# Fitting a helical minibinder to a Ferroplasma AMP transferase

Acidic side chains, exposed aromatic rings and polar loops lie close together at this site on the adenosine monophosphate-protein transferase from Ferroplasma. A binder has to cover the greasy parts while leaving the charged and polar groups with partners, whether those come from protein or from water.

The target sequence: MEIVAVEINKPEDVNIILGYSHFIKTVEDMNEIIKTTIPGCEYAIVFSEASGDKLIRYEGNNKELIDCGIENIKKISAGHTFMILLRNAFPINILPQLKMTQELGAIFAATANPIKVILAKTENTNAVIGVADGYSPVGVETDKDKEKRRKFLRDIGYKS

The starting binder, 69 residues long: SRLAGQVAAYLTPDEQERFLRLMERARREGSEDAFDQMKEIVAAKGNPHAGLLVLQLLNVIRYNYRARQ

A model of the two together, with the target as the first chain:
Amino acid sequence: MEIVAVEINKPEDVNIILGYSHFIKTVEDMNEIIKTTIPGCEYAIVFSEASGDKLIRYEGNNKELIDCGIENIKKISAGHTFMILLRNAFPINILPQLKMTQELGAIFAATANPIKVILAKTENTNAVIGVADGYSPVGVETDKDKEKRRKFLRDIGYKS
Amino acid sequence: SRLAGQVAAYLTPDEQERFLRLMERARREGSEDAFDQMKEIVAAKGNPHAGLLVLQLLNVIRYNYRARQ
Repeated sequence: MEIVAVEINKPEDVNIILGYSHFIKTVEDMNEIIKTTIPGCEYAIVFSEASGDKLIRYEGNNKELIDCGIENIKKISAGHTFMILLRNAFPINILPQLKMTQELGAIFAATANPIKVILAKTENTNAVIGVADGYSPVGVETDKDKEKRRKFLRDIGYKS
Repeated sequence: SRLAGQVAAYLTPDEQERFLRLMERARREGSEDAFDQMKEIVAAKGNPHAGLLVLQLLNVIRYNYRARQ
């Protein structure tokens, strides 16, 4: 069995969410979540149907992001894989709602970092076995680093 | 860039001027001091969305600097 890494190409101002979902209503559920939760963002949703018509299904409000999503999901070429692309919005804004959808199986990654998707190739499809997200750690935070983190989170209003 | 413009929209003209000078230093030198000051300027605005935007912008600047080394 061949194992390969596929590099995801995206604009530097785009966040992605990569996951597994078992049914074609994925694009409509995620479209509803994004439109009602983060109005005014630019986004795309792409989903690889694993059987039946075996089509890439999509929704979105931005052609560049839709095209980017389609290109990337073609590279992954794995059934029941979905990708959300977000500009001027962040995964933290919608992850809880995504996790509550009936058809969601897994979130593989949620990040603005460069990623590589690790695939096991099979005869008819690929299996997503992992995602390499950004960089390996370089150390453990000190008490000074903890103080900086706590201050920053409070300054921007994510904590009180 | 688009990201830089999105961050700047949260800043006053004086803050934008300081931010741009720090950004040029960060791009040229990869200076952690410049990154920290950029982060502080935006964080002081108290907006969670702006806070996430500046982190994304700083990561892009770091990535591009490392790619040139």

Every structure and outcome here comes from computation, not from measurement. Each mutant is made from the incumbent, the best binder so far, and compared with it.

## Y63R

Binder Y63, on helix 4, rests against target P114 and Y135. With arginine there, the mutant is predicted to bind better and becomes the incumbent. R63 keeps P114 but leaves Y135, and binder Q56 gains a hydrogen bond to target N15. A positive charge may suit the neighborhood of the target's acidic E12, although no salt bridge appears.

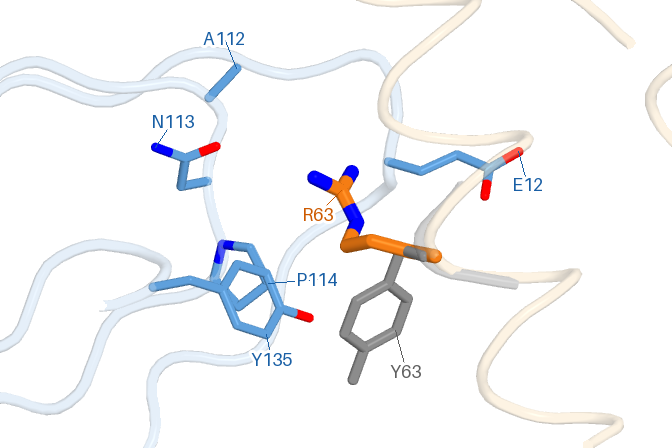
Y63R near target E12, P114 and Y135, with the old side chain in gray, the new one in orange and target residues in blue. Dashes in these pictures mark polar contacts in a single prediction; some don't hold up in repeat predictions, and the text doesn't count them.

## R63L

Leucine replaces the new arginine, which touches target P114. This mutant comes out behind in the prediction. L63 reaches both P114 and Y135, as tyrosine did, and binder N59 gains a hydrogen bond to target N113 while Q56 loses its bond to N15. Covering those target rings seems to be worth less than arginine's charge or reach.

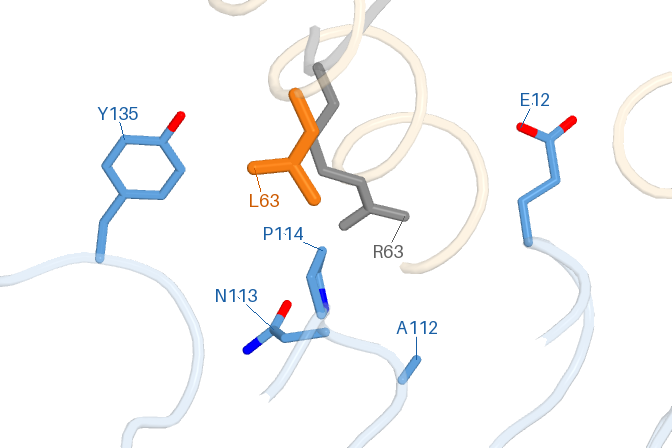
R63L beside target N113, P114 and Y135.

## G46E + N64D

Binder G46, in the loop before helix 4, grazes target D155 and I156, while binder N64 just brushes target E12. The double mutant is predicted to bind far more weakly. E46 remains at the margin, D64 puts a negative charge near E12, and the binder loses its Q6 contact with target N88 and its Q56 bond to N15. Repulsion and a strained loop are both plausible, and this pair cannot separate them.

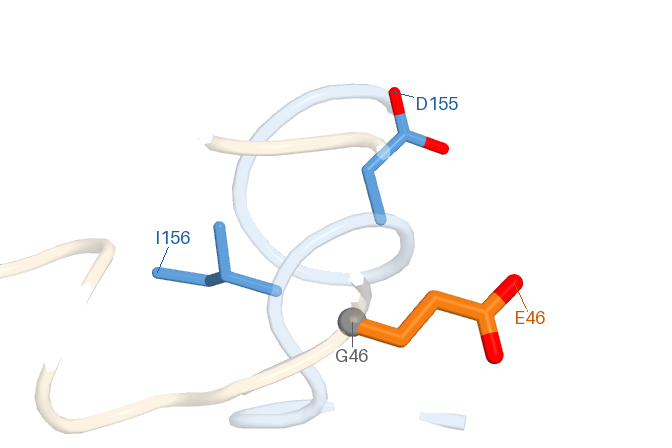
G46E next to target D155 and I156.

## A43I

On binder helix 3, the methyl group of A43 meets target F152. Isoleucine leaves the mutant far behind in the prediction. I43 also reaches target D155, but the salt bridge from binder D36 to target K148 disappears, as does the Q56 bond to N15. The branched side chain probably wedges apart helices that need to sit close.

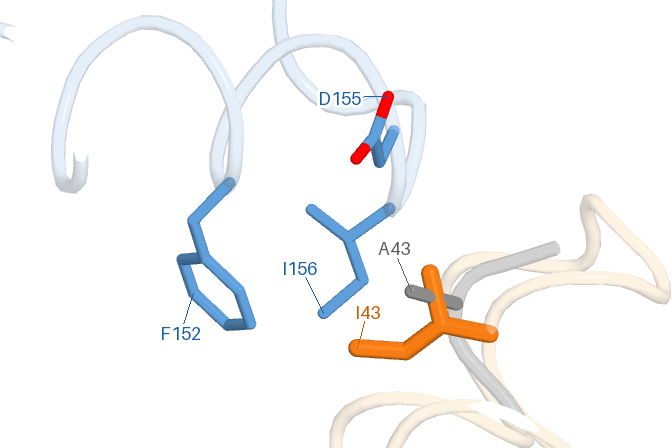
A43I facing target F152, D155 and I156.

## R2P

Binder R2, at the start of helix 1, forms salt bridges with target D13 and E42 and lies against target R87 despite their like charges. The proline mutant is predicted to bind worse. P2 merely touches D13, and the Q56 bond to N15 is lost again. Giving up the salt bridges likely costs more than escaping R87 saves.

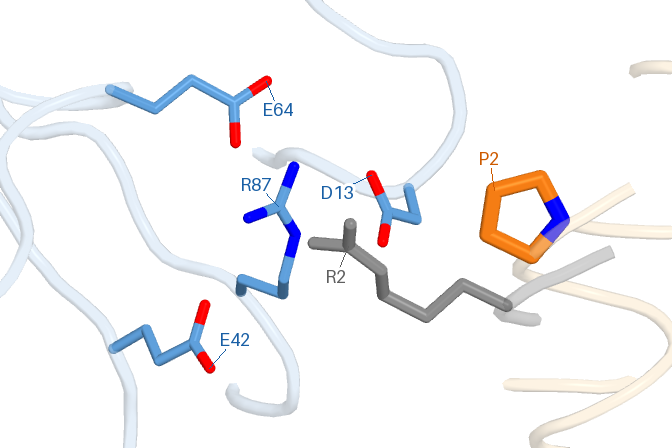
R2P among target D13, E42, E64 and R87.

## P48K

Binder P48, early in helix 4, sits against target I156, G157 and Y158. Lysine comes out ahead in the prediction, so K48 joins R63 in the incumbent. It stays against G157 and Y158 and makes a backbone-to-backbone hydrogen bond with I156. Proline has no amide hydrogen to donate, so the gain may come from freeing the backbone as much as from lysine's side chain.

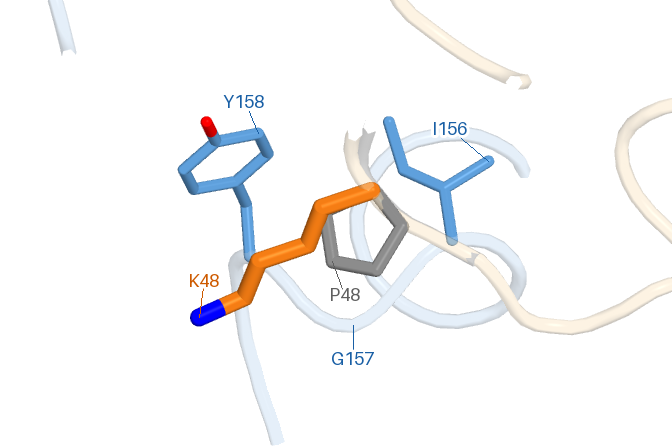
P48K alongside target I156, G157 and Y158.

## L3N

Leucine 3 of the binder leans on target D13. Asparagine in its place is predicted to bind far worse. N3 still touches D13, but binder Q56 loses both its hydrogen bond to the backbone of target E12 and its contact with target A112. Leucine may help hold this corner of the interface in shape, a job for which a smaller, polar residue is poorly suited.

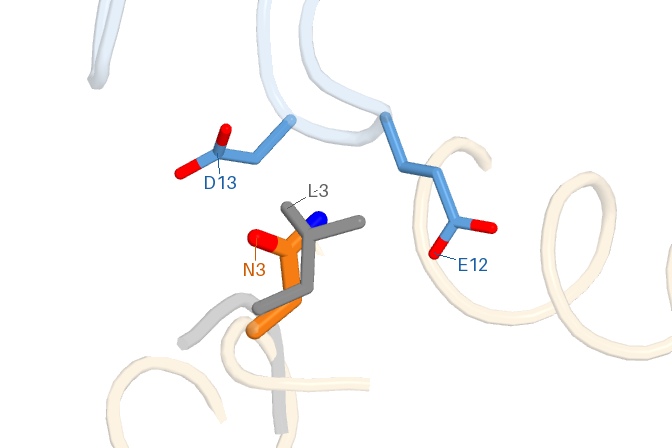
L3N close to target E12 and D13.

## K39E + A43V

Both K39 and A43 on binder helix 3 contact target F152. Together the mutations are predicted to weaken binding greatly. Both new residues keep F152, and V43 extends to target D155 and I156. Binder K48 gains a hydrogen bond to the backbone of target G157, while Q56 slips off target D13. Crowding at position 43 would echo A43I, but the charge reversal at 39 could also contribute.

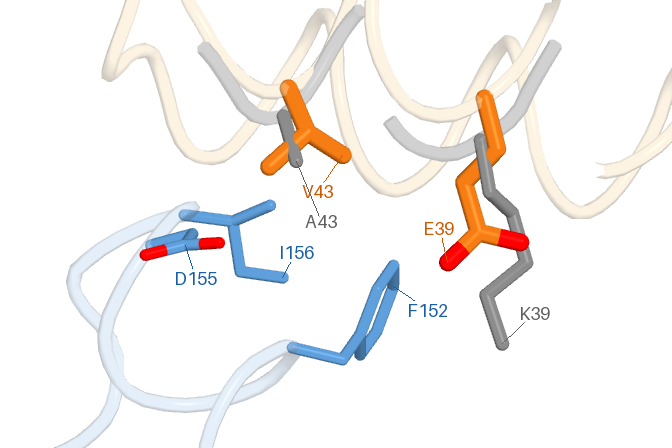
K39E + A43V around target F152, D155 and I156.

## R2L

Here leucine replaces binder R2, the salt-bridge partner of target D13 and E42. The prediction puts the mutant behind. L2 hardly reaches D13, and binder Q56 loses its bond to the E12 backbone. Proline and leucine differ greatly in shape yet both fall short, which points to the missing positive charge.

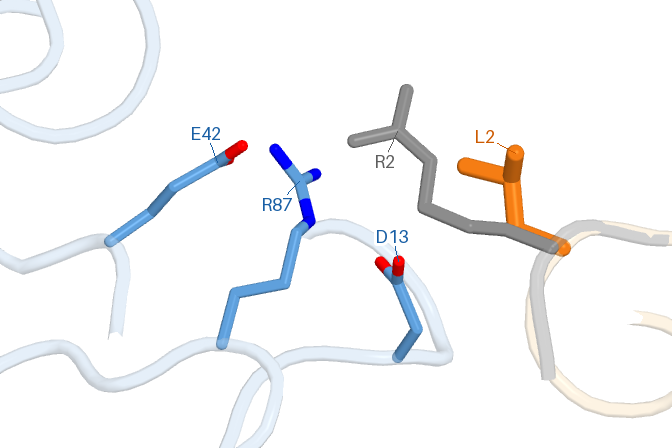
R2L near target D13, E42 and R87.

## R63L with K48 in place

In the current incumbent, binder R63 touches both target P114 and Y135. Swapping it for leucine is again predicted to weaken binding. L63 touches the same residues, so contacts alone do not explain the difference. Arginine's advantage over both leucine and tyrosine would fit a longer-range attraction to the acidic surface nearby.

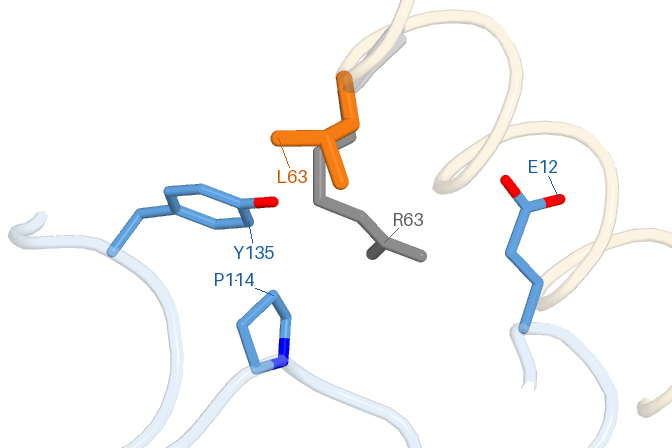
R63L with target E12, P114 and Y135.

## K48L + Q56T

Binder K48 bonds to the backbone of target I156 and touches G157 and Y158. Further along helix 4, Q56 bonds to the backbone of target E12 and touches D13 and A112. The pair comes out far behind in the prediction.

L48 preserves the backbone bond and lies against I156 and Y158, whereas T56 only skims target E12, F90 and A112. At target N88, binder Q6 gains a hydrogen bond and H49 loses one. Threonine's short reach is the likelier culprit, though neither mutation is tested alone.

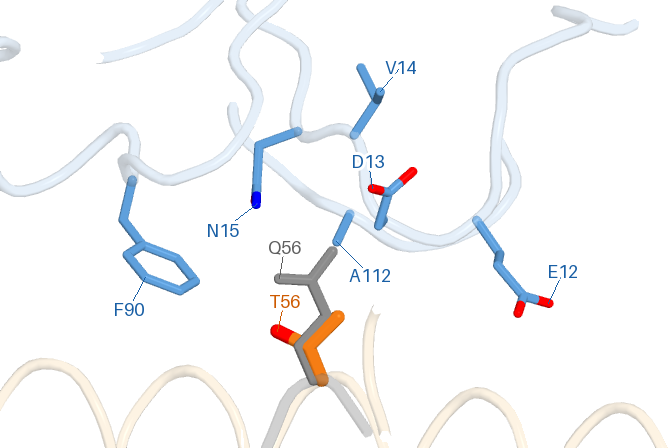
Q56T amid target E12, D13, N15, F90 and A112.

## H49K

Binder H49, on helix 4, hydrogen-bonds to target N88 and nestles against N88 and F90. With lysine, the mutant is predicted to bind far more weakly. Its modelled placement is too uncertain for contacts to be read. One possibility is that a flexible, charged chain cannot stand in for a compact ring that supplies both a polar group and a flat face.

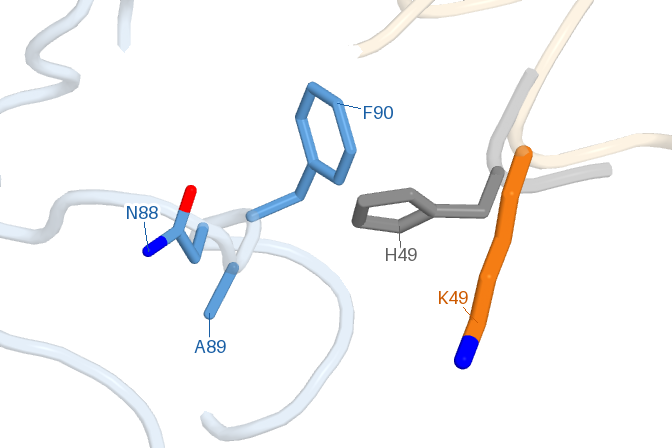
H49K by target N88, A89 and F90.

## H49L

Leucine now takes the place of the same histidine, against target N88 and F90. This mutant is predicted to bind worse. L49 keeps F90 but loses N88, and binder R66 takes over from R63 at target Y135. Leucine apparently does the nonpolar part of histidine's job, which may explain why it suffers less than lysine, but it cannot supply the side-chain hydrogen bond.

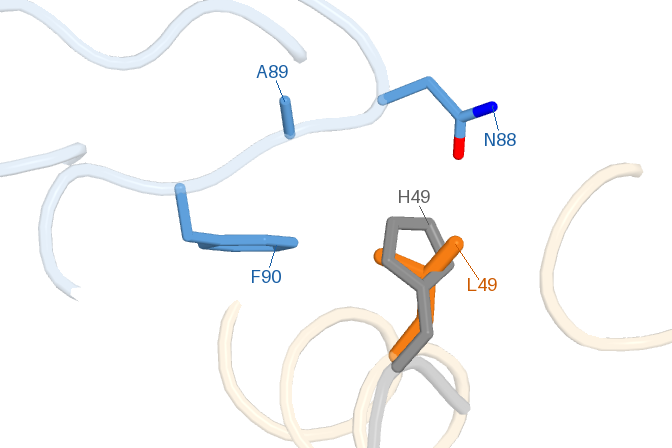
H49L facing target N88, A89 and F90.

## Q6M + D14A

In the incumbent, binder Q6 on helix 1 only brushes target N88, and D14 on helix 2 has no lasting contact with the target. The double mutant is predicted to bind more tightly, and both mutations carry forward. M6 settles against target R87 and N88, while A14 stays out of the interface. Methionine can lie along the hydrocarbon stem of an arginine, which makes it an appealing explanation. Removing a negative charge or favoring the helix at position 14 could help too, so the credit stays with the pair.

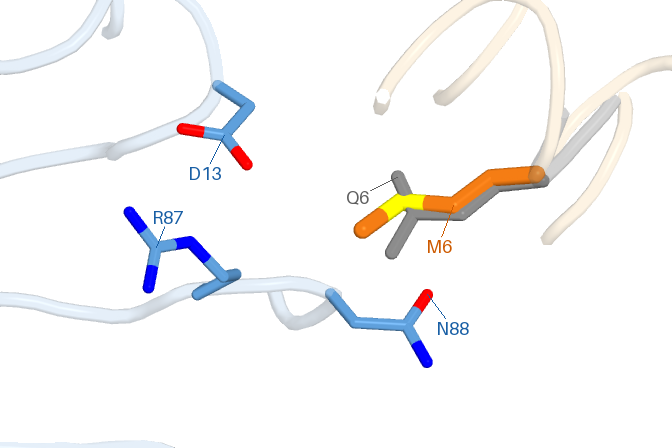
Q6M beside target D13, R87 and N88.

## K39M

Binder K39 lies against the ring of target F152. Methionine comes out about level in the prediction, and the incumbent stays. M39 keeps the same contact, suggesting that F152 uses the long hydrocarbon stretch and cares little about the charged tip.

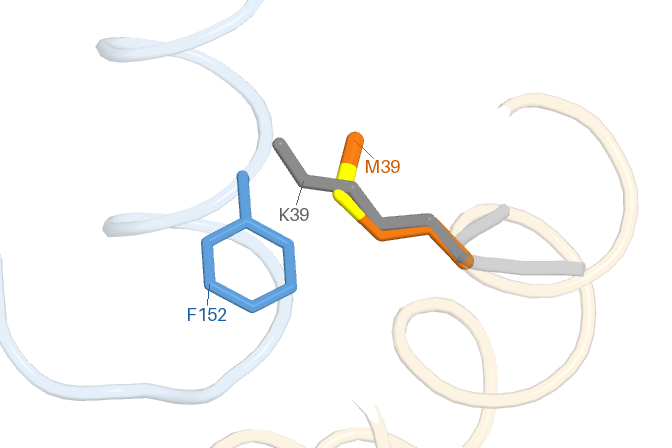
K39M against target F152.

## A8L + K39M

Binder A8, on helix 1, makes no steady target contact, and here it changes along with K39, the neighbor of target F152. Predicted binding is essentially unchanged, so neither mutation is kept. L8 stays clear of the target, while M39 touches target K148 as well as F152. That extra contact brings no evident benefit.

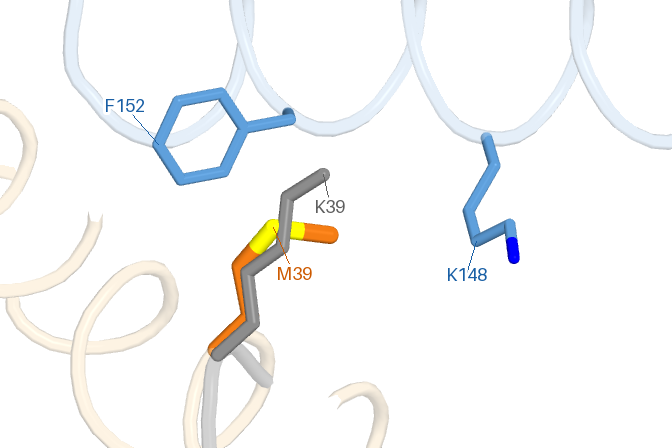
K39M near target K148 and F152.

## F35L

F35, on binder helix 3, has no persistent partner on the target. The leucine mutant is predicted to bind about as well as the incumbent, which remains in place. L35 also sits outside the interface, where one hydrophobic residue can apparently substitute for the other.

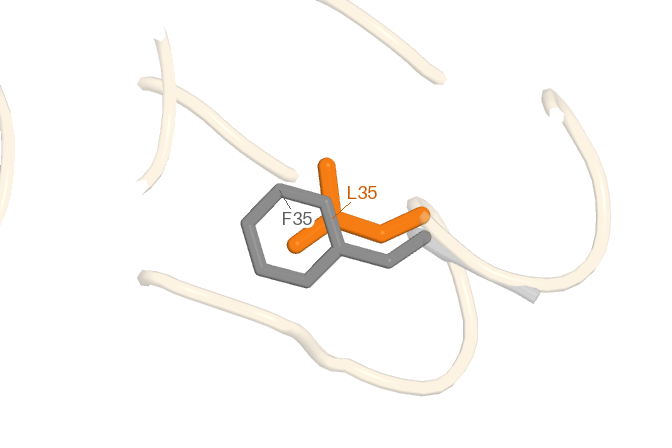
F35L, with no target residue near enough to be drawn.

## G46S

Serine replaces the binder's loop glycine, which lightly touches target D155 and I156. The mutant falls far behind in the prediction, and its position on the target cannot be modelled reliably. Glycine allows backbone angles and close approaches that other residues resist, so the loop may need one or both. That would also fit G46E + N64D, though there are no contacts here to confirm it.

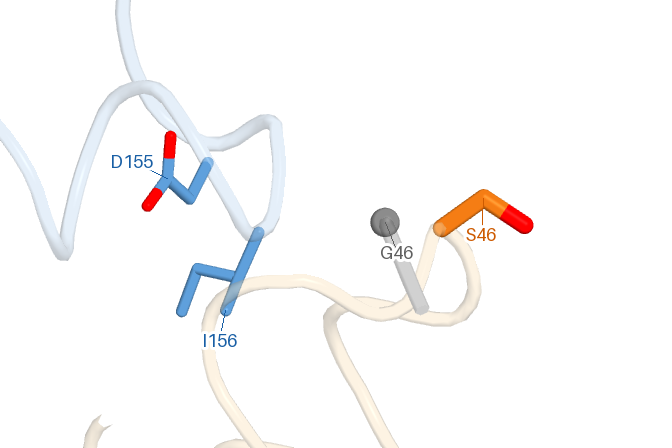
G46S laid onto the incumbent's pose, next to target D155 and I156.

## What this target wants from a binder

The best design carries Q6M + D14A + P48K + Y63R. It is predicted to bind far better than the starting binder, and its interface is modelled with confidence.

Its sequence: SRLAGMVAAYLTPAEQERFLRLMERARREGSEDAFDQMKEIVAAKGNKHAGLLVLQLLNVIRRNYRARQ

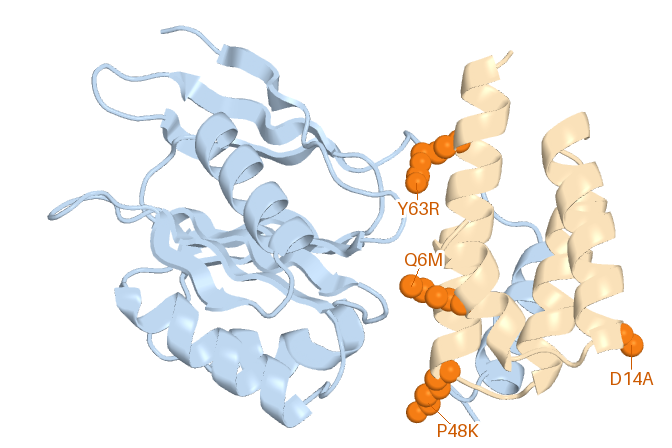
The final complex, with the target in pale blue, the binder in pale orange and the side chains that differ from the start as orange spheres.

The predictions favor an interface built around binder helix 4. Position 49 does best with histidine, which hydrogen-bonds to target N88 while touching F90. Glutamine at 56 has the reach to bond to the backbone of target E12, though its evidence comes from a double mutant. Binder L52, L53 and L55, never mutated here, cover the target's aromatic F90, Y158 and F152. Lysine beats proline at 48, probably through the backbone bond to target I156, and arginine is preferred at 63, by target P114 and Y135.

On helix 1, the predictions favor arginine at 2 to pair with target D13, leucine at 3, and methionine at 6 against target R87 and N88, in the company of binder A14. On helix 3, they favor a small alanine at 43 against target F152 and accept either lysine or methionine at 39, while binder D36 pairs with target K148. The loop that follows should keep its glycine at 46.

The changes to avoid are branched bulk at 43, a side chain at 46, a small polar residue at 3, loss of the histidine at 49, and uncharged replacements at 2 or 63. New acidic residues near the target's own also deserve caution, although they appear here only in double mutants.